# Editing a minibinder against an immunoglobulin V-set protein

The target is an immunoglobulin V-set domain-containing protein from Cyprinoidei.

Target sequence: MNFFIFVLVWGFQLGASSVYTDRESVFVMEGDSVTLNTGVKTNQQEKIKCFFNNTRIAQINGDLSKICTDVQCIEGAERFRDRLKLDHQTGSLTITNITNTDSGVYKLQIIGRNTISETIFSMTVHGYYQLLS

Starting binder: SPIDMAVNPAKAAVILDQDMIDDIKGKNPEGEKEAKKILKILKKIYKILQIIQSIQQKIEAILQNQ

Predicted starting complex, target first:
């Protein structure tokens, strides 16, 4: 397929998709678990992608044929080392045993046939030492 | 406005092209290389549209205050 046909196919795709973006701030204590949720239900054909500071860290294909939360599937998942759980039905990402280095920007992106939904979470991690002083 | 109508589809194009790159990585090297070239162009288009939209909103605000 040459470049001109690719551009025409893109024209069709652009007419079929809308992007909805939401933003949240999240505050979590060191050592706790957090669940990030877009509030958007999947319909089993939607793909879910998760990012940390623009690096992809997890993915589920809509038919559950592939669930990627480890380094063999997604190299960006190495920093989390089995601390990620992605729930395909709710589209939510759970991160356990939070550390200070987990602070940053998370994005949950749900790609459907006609819509793309994303929520951008700004996560700030607090240490318990700050509360004791 | 025509700019407001173009910004959202341009963002969708960037997301979908990146998703295609992720799907074919390691399986279709020529397709991956081509899709990455297109991704760079789409990102520039999206950024330019955002800038034009911002300028249009500033002009409308100035005209509203006259």
């Amino acid at each position: 397929m040459n470049f001109f046909i690719f551009v025409l196919v893109w024209g069709f795709q652009l007419g079929a998709s809308s992007v909805y973006t939401d933003r949240e701030s999240v505050f979590v204590m060191e050592g706790d678990s957090v669940t990030l949720n877009t509030g958007v239900k999947t319909n089993q054909q939607e793909k879910i992608k998760c990012f940390f500071n623009n690096t992809r860290i997890a993915q589920i294909n809509g038919d559950l044929s592939k669930i990627c939360t480890d380094v063999q599937c997604i190299e960006g998942a190495e920093r989390f080392r089995d601390r990620l759980k992605l729930d395909h039905q709710t589209g939510s990402l759970t991160i356990t045993n939070i550390t200070n280095t987990d602070s940053g920007v998370y994005k949950l992106q749900i790609i459907g046939r006609n819509t793309i939904s994303e929520t951008i979470f700004s996560m700030t991690v607090h240490g318990y030492y700050q509360l004791l002083s | 406005s025509p700019i407001d109508m173009a910004v959202n589809p341009a963002k969708a194009a960037v997301i979908l092209d990146q998703d295609m790159i992720d799907d074919i990585k390691g399986k279709n090297p020529e397709g991956e290389k081509e899709a990455k070239k297109i991704l760079k162009i789409l990102k520039k288009i999206y950024k330019i549209l955002q800038i034009i939209q911002s300028i249009q909103q500033k002009i409308e605000a100035i005209l509203q205050n006259q």

All structures and outcomes here are computed predictions, untested by experiment.

## Helix 1 and the target's strands

Q: Could the binder edits p.Ala12Val/p.Asp22Arg cost it some of its predicted grip on the target?

A: Yes, the predicted grip loosens greatly, and no reliable pose emerges. In binder helix 1, Ala12 only grazes the target, while Asp22 forms salt bridges with target Lys49 and Arg56. Arginine probably turns that attraction into repulsion, though valine may also crowd the interface.

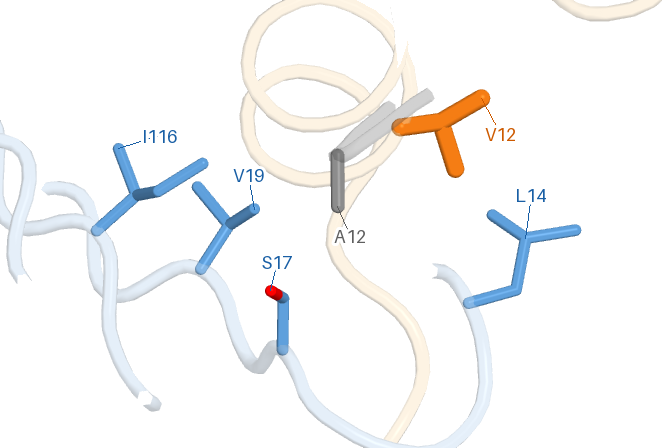
Binder p.Ala12Val laid onto the earlier pose, with the old side chain gray, the new one orange, and target residues, including Ser17, Val19 and Ile116, blue. The close-ups each come from a single predicted structure, whose polar contacts are dashed; the discussion ignores those that don't recur across predictions.

Q: How would you characterise the effect of p.Ala12Pro/p.Asp17Glu?

A: Unfavourable: predicted binding suffers. Position 17 stays clear of the target. Binder Pro12 packs against target Val19, but the pose shifts and binder Asn8 loses its packing and backbone hydrogen bond there. Proline may distort the helix, a cost that a new salt bridge from binder Lys25 to target Glu75 does not repay.

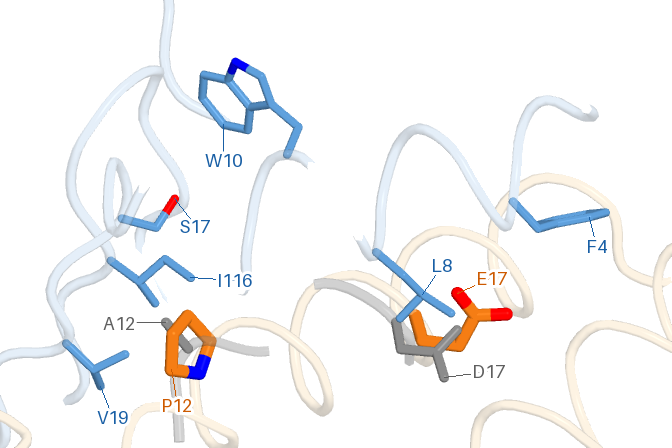
Binder p.Ala12Pro/p.Asp17Glu, with target Trp10, Ser17, Val19 and Ile116.

Q: Is modelled binding worse or better with p.Ile15Val/p.Asp17Gly/p.Gln18Leu/p.Asp19Trp?

A: Far worse, in the prediction, with no dependable pose. Binder Ile15 rests on target Val19 and Ile116, and binder Asp19 pairs with target Lys47 and Lys49. Valine shortens the first side chain, tryptophan replaces the second's charge with bulk, and glycine may weaken the helix. Any of these could contribute.

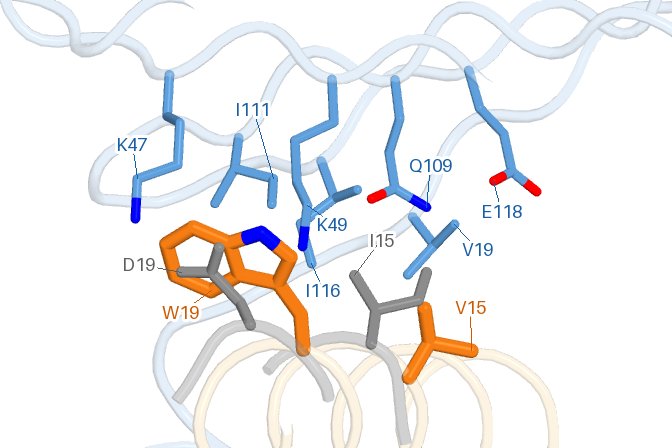
Binder p.Asp19Trp/p.Ile15Val laid onto the earlier pose, with target Val19, Lys47, Lys49 and Ile116.

Q: What consequence does p.Leu16Gln/p.Asp22Tyr/p.Glu34Ser/p.Ile38Phe have for binding?

A: Predicted binding becomes much weaker, and the binder's placement is uncertain. Its helix 2 residues Glu34 and Ile38 had little or no target contact. Likelier causes are a polar glutamine where binder Leu16 covered target Ile116, and the removal of Asp22's charge.

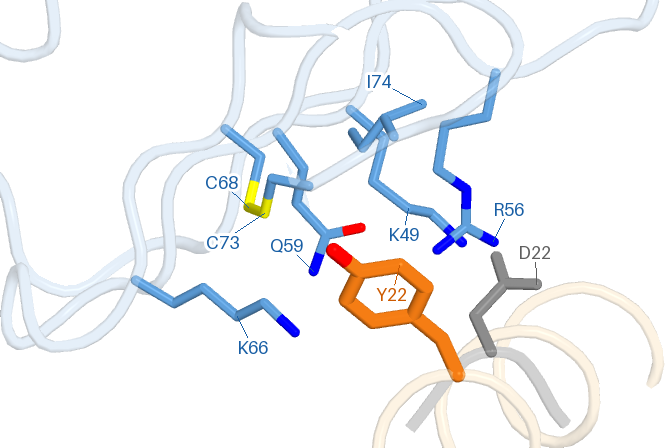
Binder p.Asp22Tyr, with target Lys49, Arg56 and Lys66.

Q: Relative to the best design so far, still the starting one, would p.Pro9Leu/p.Ile15Leu be expected to raise or lower binding?

A: It is predicted to lower it sharply; no convincing complex forms. Binder Pro9 has no lasting target contact, so suspicion falls on position 15. Leucine is as hydrophobic as isoleucine but branches farther from the backbone, and may fit target Val19 and Ile116 poorly.

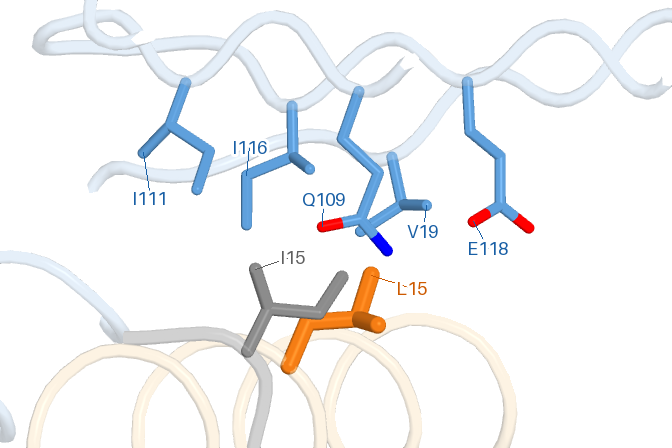
Binder p.Ile15Leu, with target Val19, Ile111 and Ile116.

Q: Could p.Asn8Ser/p.Ala13Ser/p.Leu16Ile/p.Asp19Ser weaken the binder's predicted hold?

A: Yes, the modelled hold loosens greatly, leaving no trustworthy pose. Binder Ala13 only brushed the target, but Asn8 bonded to target Val19, Leu16 packed on target Ile116, and Asp19 paired with the target lysines. Short, neutral serines probably cannot replace those polar contacts, though no edit is isolated.

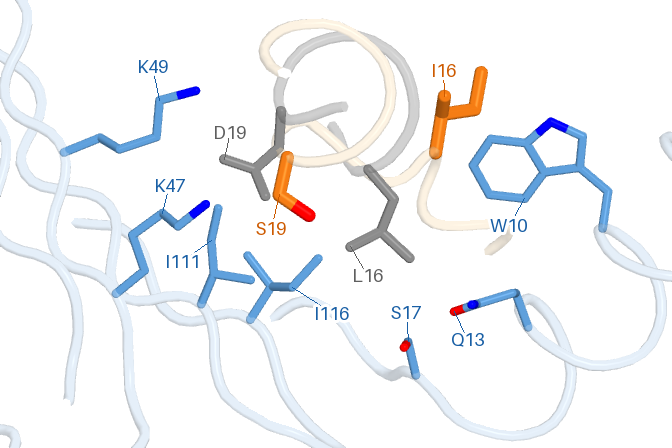
Binder p.Leu16Ile/p.Asp19Ser laid onto the earlier pose, with target Lys47, Lys49, Ile111 and Ile116.

## The target's N-terminal segment and the contacts beyond it

Q: How would you characterise the effect of p.Pro9Thr/p.Ala13Ser/p.Asp17Gln/p.Gly26Asp?

A: Favourable: predicted binding improves, and all four edits enter the best design so far. Binder Thr9 and Ser13 lightly touch target Gly11, while Gln17 and Asp26 make no steady contact. Elsewhere, binder Ile3 and Leu49 gain packing on target Phe4 and Val7, respectively. Replacing proline and glycine may steady helix 1, but the credit cannot be divided.

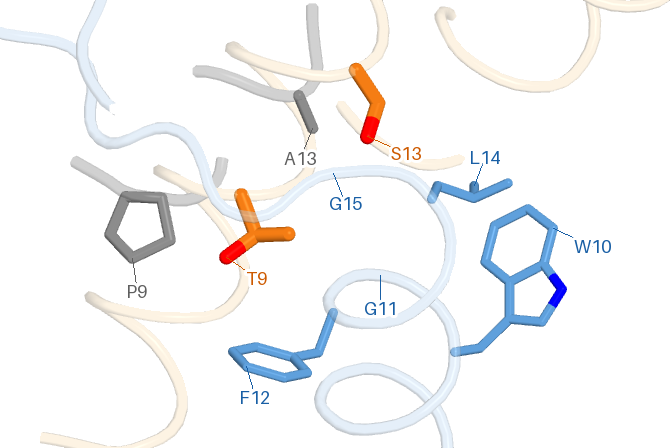
Binder p.Pro9Thr/p.Ala13Ser, with target Trp10, Gly11 and Leu14.

Q: Is predicted binding worse or better with p.Asp19Thr/p.Asp23Gly/p.Leu42Gly/p.Leu49Glu?

A: Worse, as modelled. Binder Thr19 hydrogen-bonds to target Lys49, but the salt bridges from positions 19 and 23 disappear. In helix 2, Gly42 hardly reaches target Trp10, which leucine packed against, and Glu49 gives up the packing on target Val7. Both charge pairing and hydrophobic cover shrink, and either could explain the decline.

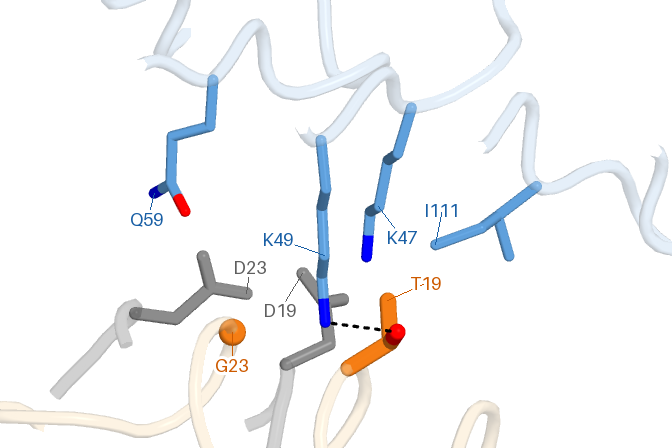
Binder p.Asp19Thr/p.Asp23Gly, with target Lys47, Lys49 and Ile111.

Q: What does p.Asn8Asp/p.Leu42Val do to binding?

A: Predicted binding becomes weaker. Binder Val42 still packs on target Trp10, whereas binder Asp8 loses the packing and backbone hydrogen bond at target Val19. Asparagine's amide can donate a hydrogen bond and aspartate's carboxylate cannot, which may be the difference.

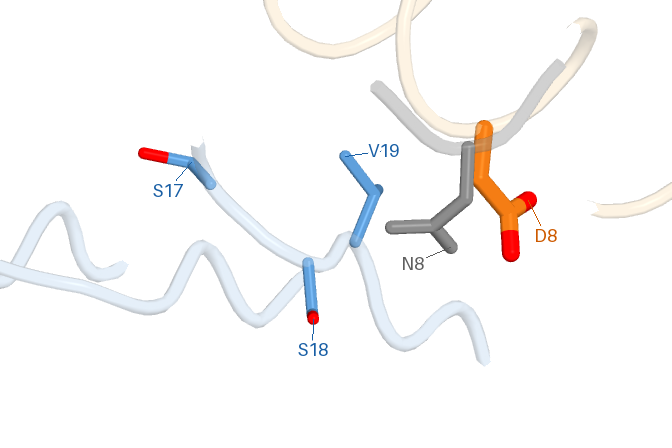
Binder p.Asn8Asp, with target Ser17, Ser18 and Val19.

## The rim and centre of the interface

Q: Would p.Lys27Glu/p.Gln50Glu be expected to raise or lower binding against the best design so far?

A: Neither; predicted binding stays about the same, and the edits are not kept. Neither binder position holds a steady contact before or after, so the added negative charge apparently finds no partner.

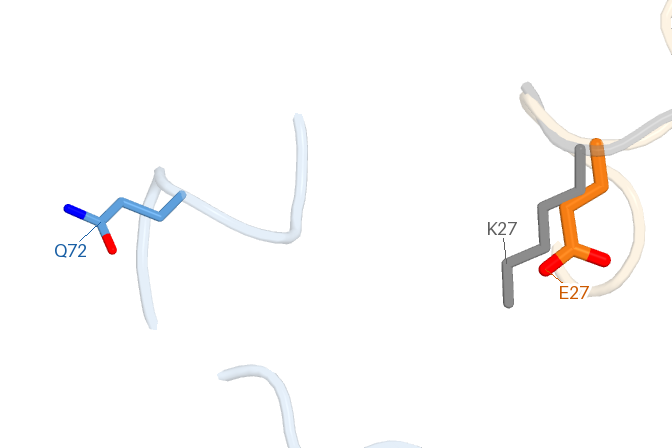
Binder p.Lys27Glu, with target Gln72.

Q: Could p.Asn8Val/p.Ile15Leu cost the binder some of its modelled grip?

A: Yes, a great deal of its predicted grip, and no reliable pose remains. Both binder positions contacted target Val19. Valine's side chain cannot hydrogen-bond as Asn8 did, and leucine at 15 is again a suspect.

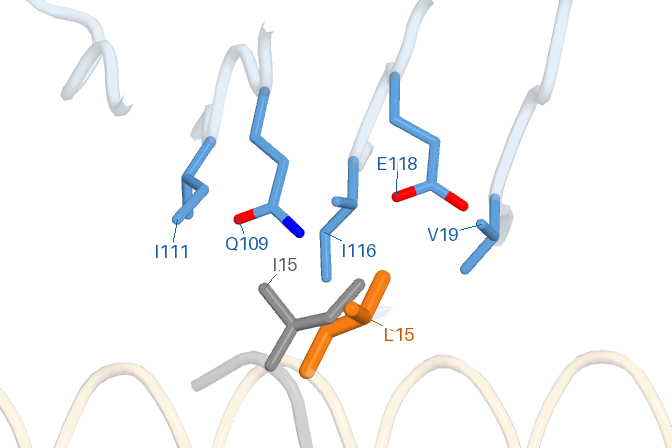
Binder p.Ile15Leu, with target Val19, Ile116 and Glu118.

Q: How would you characterise the effect of p.Asp23Gln/p.Gln50Glu?

A: Neutral: predicted binding is essentially unaltered, and the best design so far stands. Binder Gln23 merely brushes target Lys47, where aspartate formed a salt bridge, and Glu50 stays out of contact. That bridge seems dispensable, perhaps because binder Asp19 already pairs with Lys47 and now also packs on target Lys49.

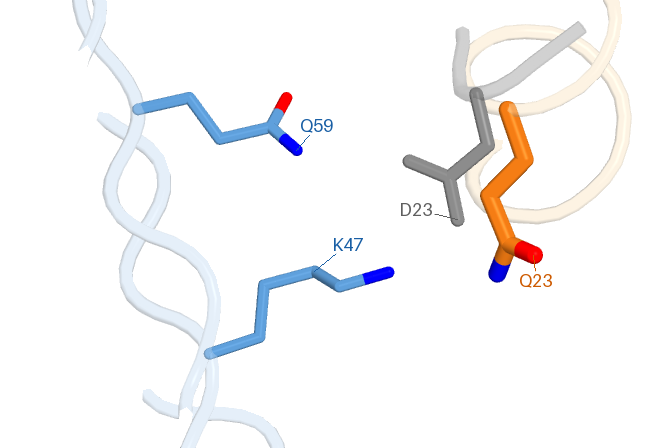
Binder p.Asp23Gln, with target Lys47 and Gln59.

Q: Is computed binding worse or better with p.Gln18Ile/p.Gln50Glu?

A: Better, by prediction, and both edits join the best design so far. Binder Ile18 only grazes target Lys49, as glutamine did, and Glu50 grazes target Arg23, so these contacts explain little. The pose shifts, however: binder Thr9 hydrogen-bonds to the backbone of target Ser17, and binder Ala12 and Leu16 pack on target Ser18 and Gly15, respectively. Binder Ile3 loses its packing on target Phe4, and binder Lys11 its contacts with target Val19 and Thr21. Since Glu50 appeared in two neutral steps, Ile18 is the likelier cause, though it is never tested alone.

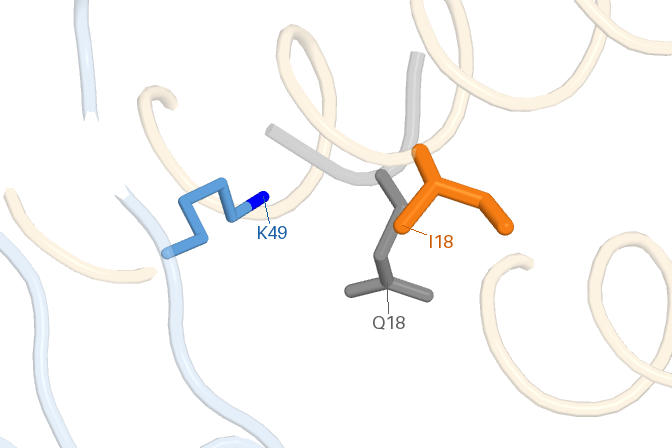
Binder p.Gln18Ile, with target Lys49.

## Helix 1 around target Ile116

Q: What consequence does p.Ser13Leu/p.Ile15Leu have for binding?

A: Predicted binding becomes much weaker. In the shifted pose, binder Ser13 hydrogen-bonds to the backbone of target Val7 and Gly11, which leucine's side chain cannot do. Binder Leu15 keeps target Ile116 but loses Val19, and binder Asn8 and Leu16 also shed packing. Every variant carrying Leu15 has fared much worse, though always alongside another edit.

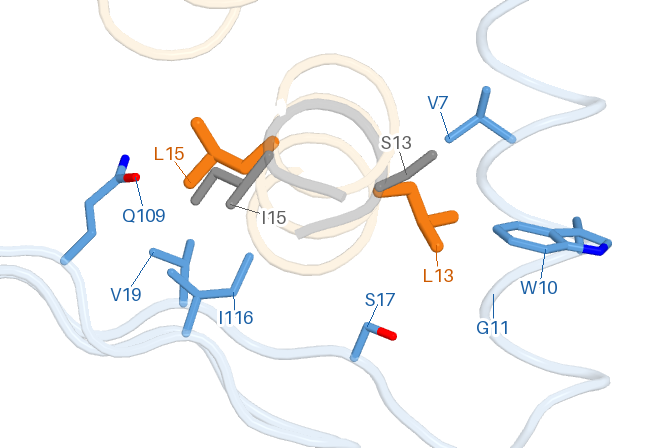
Binder p.Ile15Leu/p.Ser13Leu, with target Val7, Gly11, Val19 and Ile116.

Q: Relative to the best design so far, would p.Ala6Val/p.Ile15Tyr be expected to raise or lower binding?

A: Lower it greatly, according to the prediction, with no credible pose. Binder Ala6 scarcely touched target Leu8. Tyrosine at 15 is the stronger suspect, as its large ring probably cannot fit where isoleucine sat against target Val19 and Ile116.

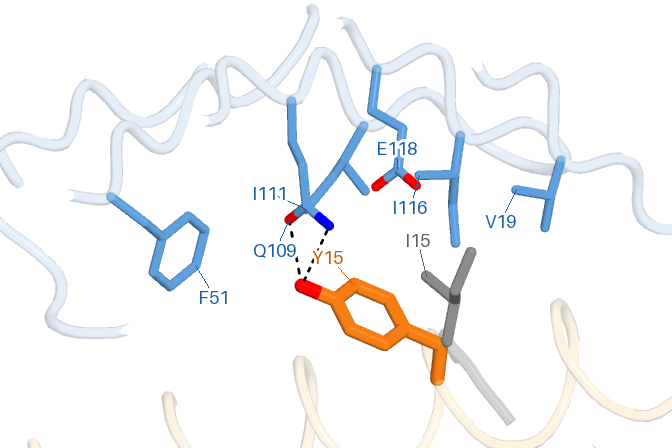
Binder p.Ile15Tyr, with target Val19, Phe51 and Ile116.

Q: Could p.Leu16Tyr/p.Lys43Glu loosen the binder's modelled grip?

A: Yes, the predicted grip loosens. Binder Tyr16 keeps target Ile116, reaches Ile111 and hydrogen-bonds to the backbone of Gly112 and Arg113, but leaves the target's Leu14, Gly15 and Ala16. Binder Glu43 loses lysine's hydrogen bond to the backbone of target Asn54. The new contacts apparently do not make up for the old.

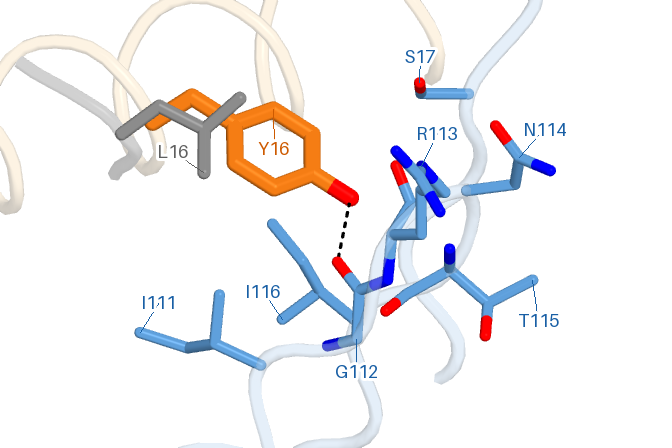
Binder p.Leu16Tyr, with target Ile111, Gly112, Arg113 and Ile116.

## What the target asks of a binder

The best design overall carries p.Pro9Thr/p.Ala13Ser/p.Asp17Gln/p.Gln18Ile/p.Gly26Asp/p.Gln50Glu. It is predicted to bind far better than the start, with a confidently modelled interface.

Final binder: SPIDMAVNTAKASVILQIDMIDDIKDKNPEGEKEAKKILKILKKIYKILEIIQSIQQKIEAILQNQ

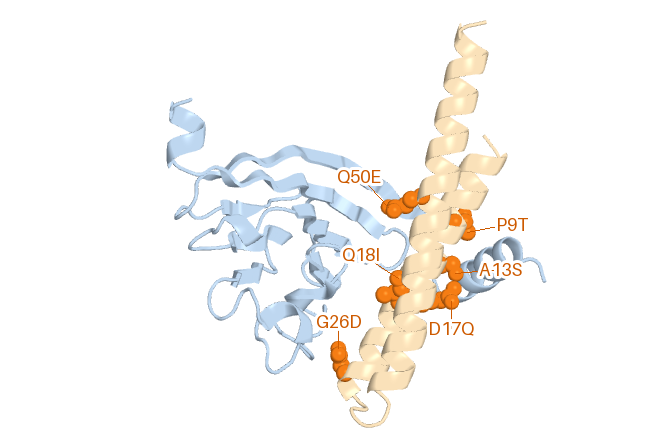
The final complex, with the target pale blue, the binder pale orange, and side chains that differ from the start as orange spheres.

Bearing in mind that edits always came in groups, the predictions favour a binder led by helix 1. Its hydrophobic centre is Ile15 on target Val19 and Ile116, with Leu16 also reaching the target's Leu14 to Ala16. Nearby, they favour a small Ala12 and compact polar residues, Asn8, Thr9 and Ser13, that hydrogen-bond to the target's backbone.

They also favour acids at binder positions 19, 22 and, in the final pose, 26, facing the target's basic Lys47, Lys49, Arg56 and Lys66. Helix 2 adds support: binder Lys36, Lys43, Ile45 and Tyr46 meet target Glu75, Asn54, Phe3 and Glu118, respectively.

Binder positions 23, 27 and 50 appear tolerant. The predictions argue against reshaping Ile15 or Leu16, even conservatively, putting valine or proline at 12, stripping the hydrogen-bonding groups from 8 or 13, and removing or reversing the charge at 19 or 22.